# Minibinder variants against ribosomal RNA large subunit methyltransferase H

The target was ribosomal RNA large subunit methyltransferase H from the Terrabacteria group.

Target sequence: MKIIAVGKIKKKYFLDGIDFYKKQISKLDIIEVRQSNIEKEGKDILAKISERDYVIALDIKGMKYDSESFSKKLEELKLNGNDIVFLIGGSLGLSDEVKNRANERLSFSDFTFPHELFRLILVEQIYRAESILLNKPYHK

Starting binder sequence: GEEEEERFKLFMEALRYLIELAEEKGIDEEKFDKALEALQKIYENGEIKEEDAKEFAEAIIKAIQ

Structure prediction before any mutation:
Amino acid sequence: MKIIAVGKIKKKYFLDGIDFYKKQISKLDIIEVRQSNIEKEGKDILAKISERDYVIALDIKGMKYDSESFSKKLEELKLNGNDIVFLIGGSLGLSDEVKNRANERLSFSDFTFPHELFRLILVEQIYRAESILLNKPYHK
Amino acid sequence: GEEEEERFKLFMEALRYLIELAEEKGIDEEKFDKALEALQKIYENGEIKEEDAKEFAEAIIKAIQ
């Protein structure tokens, strides 16, 4: 799995949380794209996506999952042979070109968050989903 | 270790409730950022213990309103 995210994490507690969970995820790469303008960010994101990738864009209008259904979604995609790529836009959001490339959209909340928070939330949710699939006690 | 995992899990649970309350009450981004800073300070100071994560989030939201 990959996460492609726009911008740097500035807050230490977000960095610490991301590092803590990421180290325990079996196969997750986090790729940062430089914050700039929405069109350039979009082109930089698309350059890191393969044609065969299953692309999930974080979007306020996206599908909402609970932890159990999110775990099942990730398992189904992997069993179908998909390489999963998550996209997190910066403060400007995602370009229309990126949104059109996405296979689906995911929402954690209707609330507009700092982009750094979405990265931490996503990494923790991926860890939780793996814990469910592996029958680890994290998700109780 | 297991102690560190439990602390992060408690932080993430409190954060999830904070998000839900912010949506429900229509908290703007600036106030939400202040709520995040409050939660982070409590977490870094080791003040989050075995308290209910929901009650923590409720107290923070009440304090920033």

All structures and binding outcomes here came from computation, not from experiment.

## E37→D

The binder edit E37→D outperformed the starting design in silico. On the binder's second helix, E37 had only grazed target Y13, whereas the shorter D37 formed a salt bridge with target K11. Binder F8 and E44 also gained packing against Y13. The new charge pair plausibly helped, and this variant became the baseline.

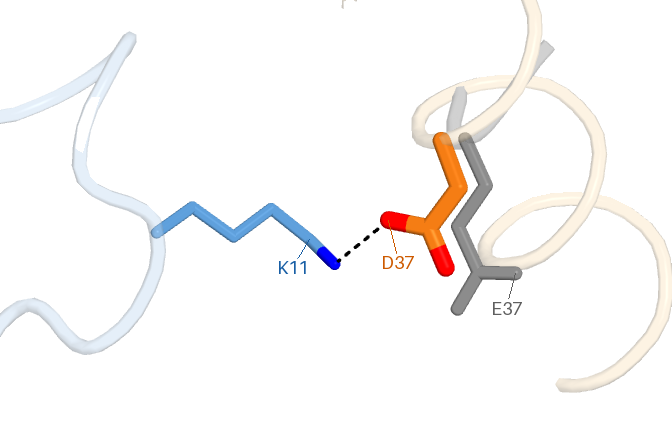
E37→D near target K11, with the old side chain gray, the new one orange and target residues blue. Throughout, dashed lines are the polar contacts of just the one model drawn; the text counts only contacts that most of the models share.

## E5→I + K9→E + L15→D

With E5→I + K9→E + L15→D, the modelled interface deteriorated sharply, and no reliable binding pose emerged. All three positions lay on the binder's first helix. E5 had hydrogen-bonded to target Y127, K9 to the backbone of target Y138, and L15 had packed against target L117. A carboxylate beside that leucine was probably costly, although the edits were not separated.

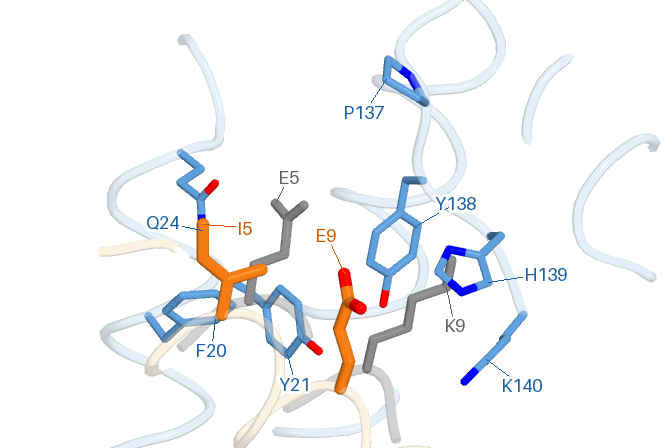
K9→E and E5→I with target F20, Y21 and Y138.

## M12→Q + F32→I

M12→Q + F32→I underperformed the baseline by a wide margin in silico and could not be placed on the target with confidence. Binder M12 had sat among target Y21, L120, I121 and E124, while binder F32 had covered target F111, F113, P114 and L117. Making one side chain polar and shrinking the other likely disrupted two largely hydrophobic patches.

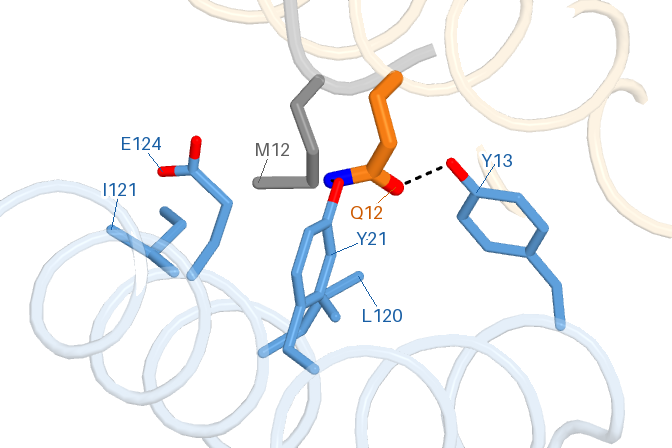
M12→Q with target Y21, L120, I121 and E124.

## E5→R + K41→S

The E5→R + K41→S variant was expected to be a much weaker binder than the baseline. R5 kept the glutamate's packing on target F20 but lost its contact with target Y138 and its hydrogen bond to target Y127. Binder position 41 made no consistent target contact in either form, which suggested that the charge reversal mattered more.

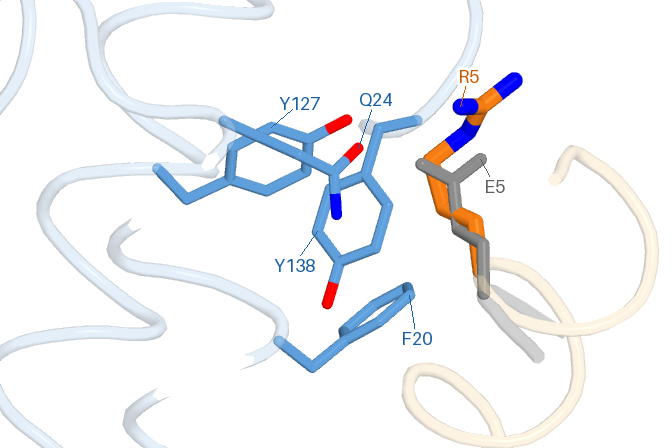
E5→R with target F20, Y127 and Y138.

## F8→I

F8→I alone underperformed in silico. The binder's phenylalanine had spanned target Y13, D16, G17, F20 and Y21, but isoleucine reached only the last two. Binder E5 also lost target Y127 and Y138. In this setting, the smaller side chain apparently gave up surface with nothing to compensate.

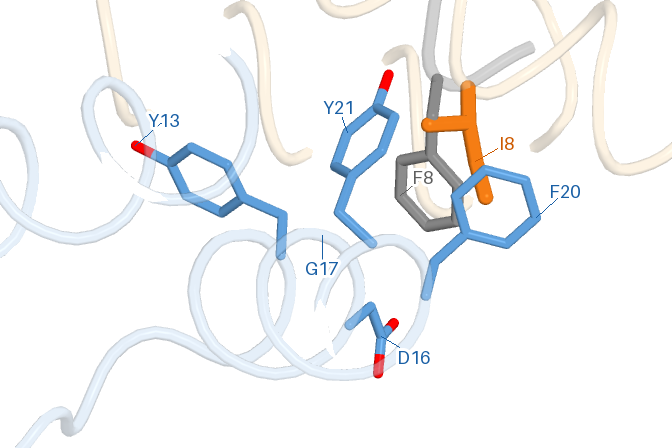
F8→I with target Y13, D16, G17, F20 and Y21.

## F8→V + D33→R

The modelled interface improved with F8→V + D33→R, and both edits entered the baseline. V8 packed against target G17, F20 and Y21, while R33, on the second helix, gave up the aspartate's salt bridge to target K11. The binder shifted, bringing its K9 onto target F20 and its F11 onto target L117. This repositioning may have accommodated a smaller residue 8, but neither edit could be credited alone.

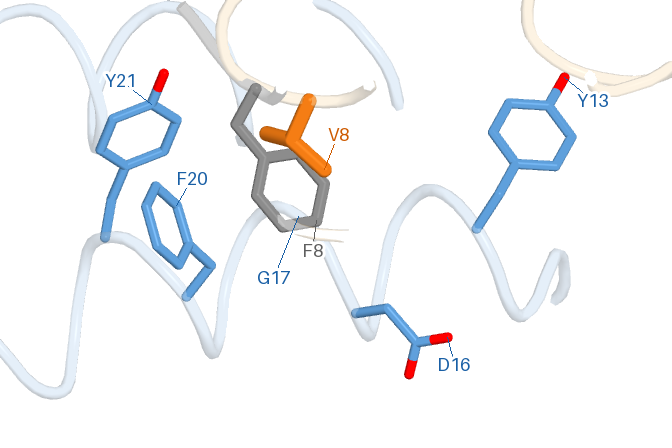
F8→V with target Y13, D16, G17, F20 and Y21.

## M12→K + E13→K + Q40→L

M12→K + E13→K + Q40→L was expected to bind far more weakly than the baseline and yielded no dependable pose. K12 put a charge where methionine had packed against target Y21, L120 and I121. K13 replaced the binder's salt-bridge partner for target R128 with a like charge. Binder Q40 had only brushed the target, so the lysines were the likelier causes.

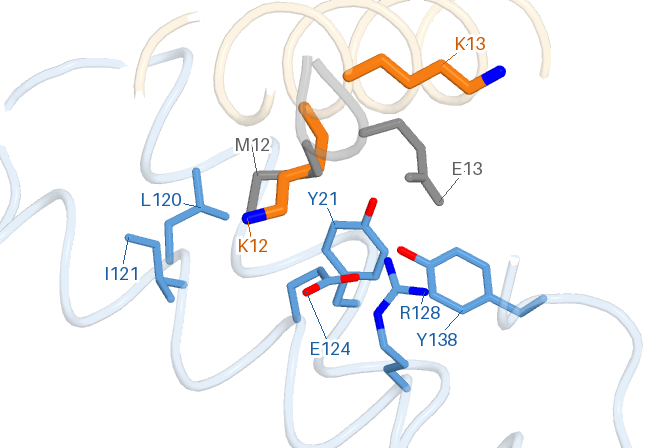
M12→K and E13→K with target Y21, L120, I121, E124 and R128.

## L15→T + R16→S + E44→Y

The L15→T + R16→S + E44→Y variant underperformed in silico. Binder L15 had packed on target I121, and binder R16 on target R128 despite their like charges. Neither shorter replacement held a contact, while Y44 simply retained the glutamate's packing on target Y13. Lost coverage along the first helix probably outweighed any relief from repulsion.

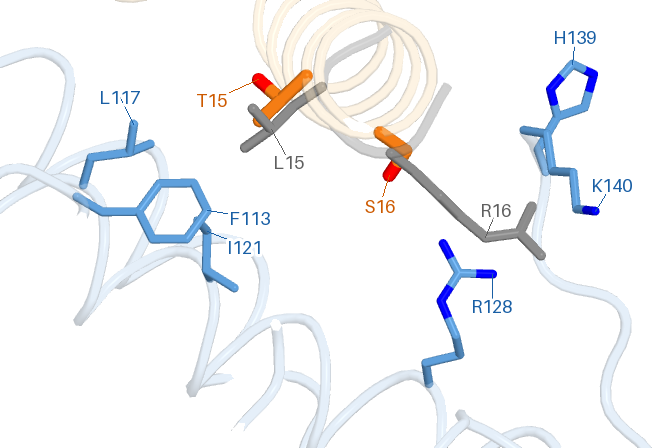
R16→S and L15→T with target L117, I121 and R128.

## R16→Y + E23→K

Under R16→Y + E23→K, the modelled interface deteriorated. Y16 left target R128, packed on target I121 and E124, and hydrogen-bonded to target E124 and Q125. At the end of the same helix, however, K23 lost the glutamate's hydrogen bond to target S109 and its close packing on target F111. The pose also moved, and the losses seemed to exceed the gains.

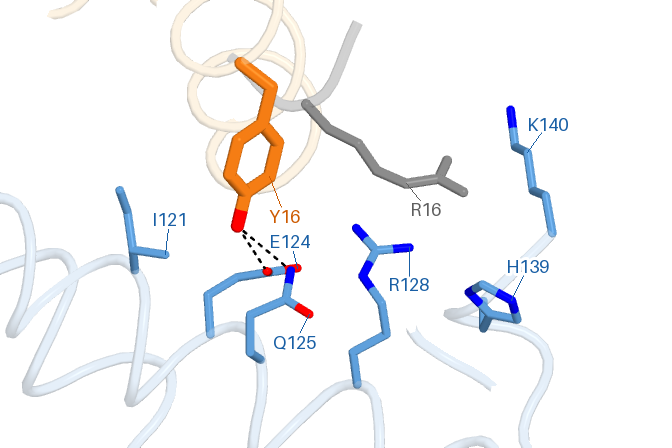
R16→Y with target I121, E124, Q125 and R128.

## E5→D + E13→Q + E23→R

E5→D + E13→Q + E23→R underperformed severely in silico. D5 preserved the packing on target F20 and a salt bridge to target K23. Neutral Q13 lost the salt bridge to target R128, and R23 stayed on target F111 but no longer bonded to target S109. The binder shifted, taking its V8 off target G17 and Y21. The two lost polar contacts may have helped hold the helix in place.

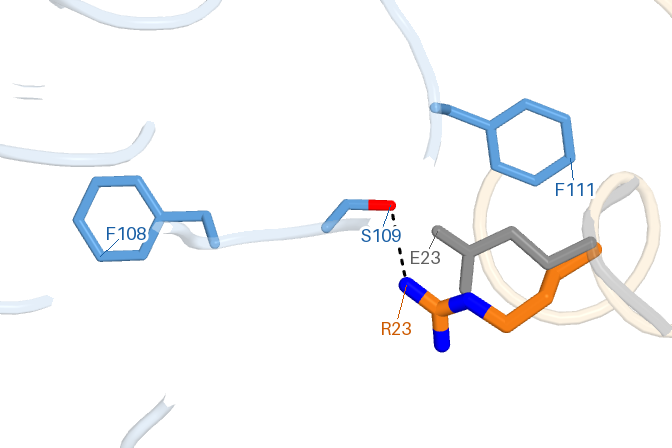
E23→R with target F108, S109 and F111, the old binder superimposed on the new pose.

## R16→Y + F56→L

R16→Y + F56→L was expected to be a stronger binder and became the baseline. Y16 again exchanged a like-charge contact with target R128 for hydrogen bonds to target E124 and Q125. Position 56, on the binder's third helix, had no stable target contact before or after. Tyrosine was thus the likelier contributor, which pointed to E23→K as the liability in the earlier pairing.

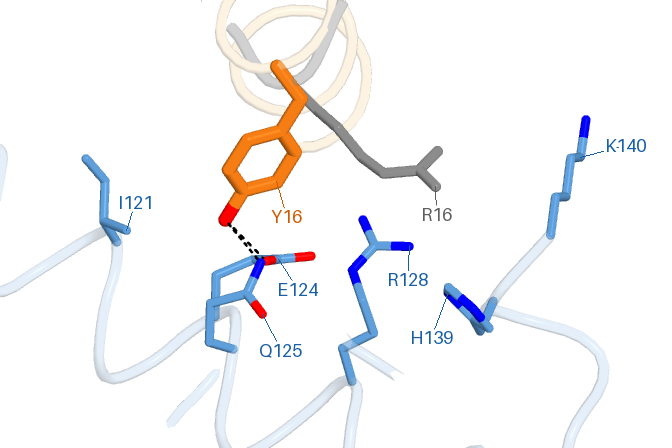
R16→Y with target I121, E124, Q125 and R128.

## E4→R

The single edit E4→R made the modelled interface deteriorate substantially. Binder E4 had made no persistent contact in this baseline, whereas R4 packed on target F20. The pose changed, and binder V8, K9 and F11 lost target G17, F20 and L117, respectively. Although other contacts formed, the new arrangement apparently fitted less well.

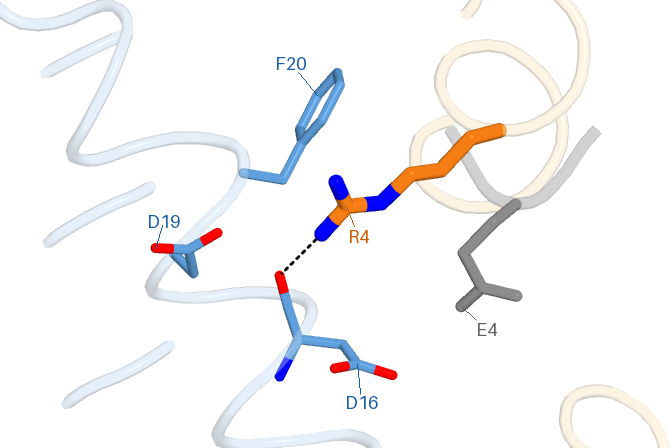
E4→R with target D16, D19 and F20.

## E5→R + V8→I

E5→R + V8→I greatly underperformed the baseline in silico. R5 still packed on target F20, and I8 kept target F20 and Y21 but missed G17. Binder F11 moved from target L117 and L120 to Y13. Arginine at position 5 had now accompanied two large losses, possibly because a positive charge was poorly suited near target K23.

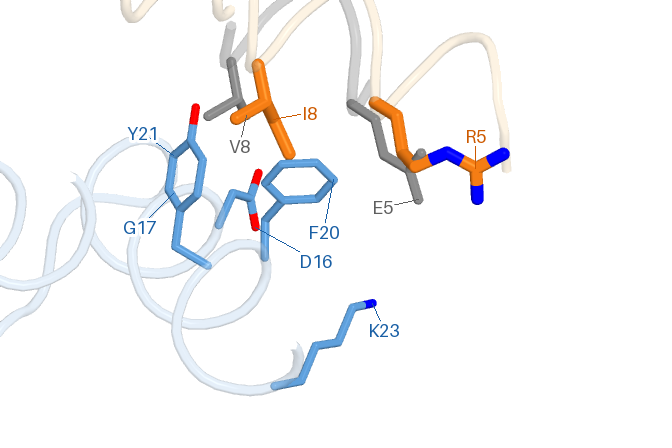
V8→I and E5→R with target G17, F20, Y21 and K23.

## E4→R + K9→H

Much weaker binding was expected for E4→R + K9→H. This time R4 only skimmed target D16. H9 lost the lysine's packing on target F20 and made only marginal contact with target Y21 and Y138. Since E4→R had been damaging alone, the histidine's share remained unclear.

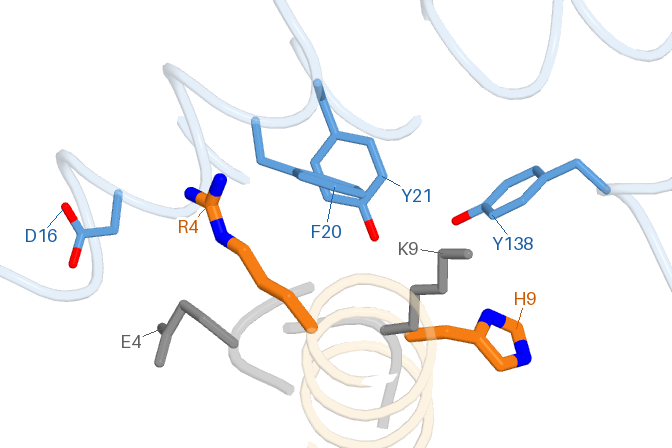
K9→H and E4→R with target D16, F20, Y21 and Y138.

## A22→G + E23→K

The modelled interface deteriorated markedly with A22→G + E23→K. Without its methyl group, binder residue 22 scarcely reached target F111, while K23 packed on that ring as the glutamate had. These small changes did not fully explain the result, although glycine may also have destabilized the end of the helix.

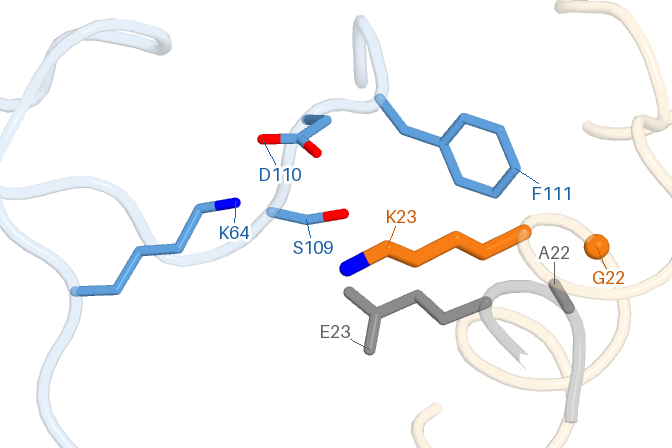
E23→K and A22→G with target S109, D110 and F111.

## V8→I + Y16→H + Q40→L

V8→I + Y16→H + Q40→L outperformed the baseline in silico, and all three edits were retained. I8 kept valine's contacts with target G17, F20 and Y21. H16 kept the packing and hydrogen bond with target E124 but lost target Q125. The clearest gain was on the second helix, where L40 packed against target F14 and L117, which glutamine had only grazed. That hydrophobic match was a plausible cause, though it was not isolated.

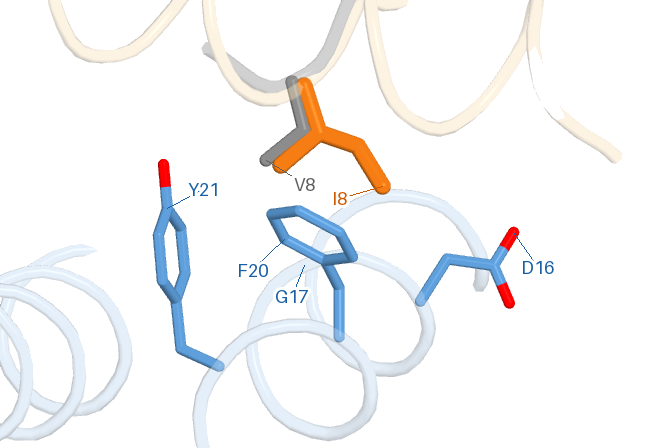
V8→I with target D16, G17, F20 and Y21.

## H16→Y + E29→L

The H16→Y + E29→L variant was expected to be a far weaker binder than the baseline. Y16 restored the hydrogen bond to target Q125. On the second helix, L29 still packed on target F111 but could not reproduce the glutamate's hydrogen bonds to target T112 and its backbone. Binder E23 also lost target S109. Because Y16 had served in an earlier baseline, the lost bonds to this loop were the more probable cause.

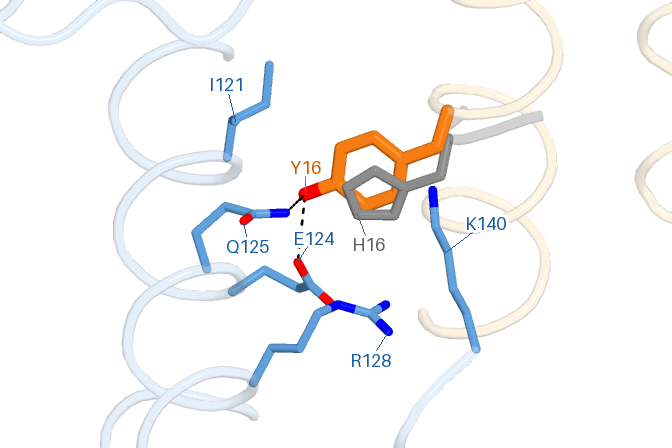
H16→Y with target I121, E124, Q125 and R128.

## Final design and target preferences

The best design carried F8→I + R16→H + D33→R + E37→D + Q40→L + F56→L relative to the start. It far outperformed the starting design in silico, and its interface was predicted with confidence.

Final binder sequence: GEEEEERIKLFMEALHYLIELAEEKGIDEEKFRKALDALLKIYENGEIKEEDAKELAEAIIKAIQ

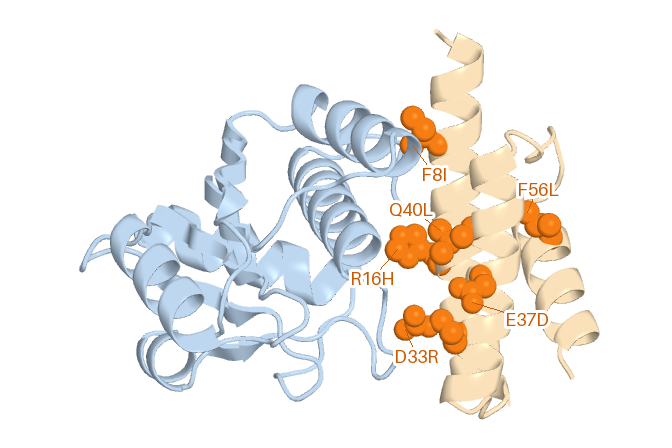
The final complex, with the target pale blue, the binder pale orange and side chains that differ from the start as orange spheres.

The predictions favored a hydrophobic core supplied by two binder helices. On the first, M12 packed against target Y21, L120 and I121, flanked by F11 on target L117 and L15 on target I121. Binder I19, A22 and F32 covered target F111 and F113, while binder L36 and L40 extended the surface over target P114, L117 and F14. Position 8 accepted valine or isoleucine against target G17, F20 and Y21, but only alongside other edits.

At the margins, the predictions favored specific polar partners: glutamate at binder positions 5, 23 and 29 for target K23, S109 and T112, respectively, and histidine or tyrosine at binder position 16 for target E124.

They disfavored arginine at binder position 4. On the less direct evidence of combined edits, they also argued against positive charge at binder positions 5, 13 and 23, polar or charged residues at 12 and 15, smaller side chains at 22 and 32, and removal of the hydrogen-bonding group at 29.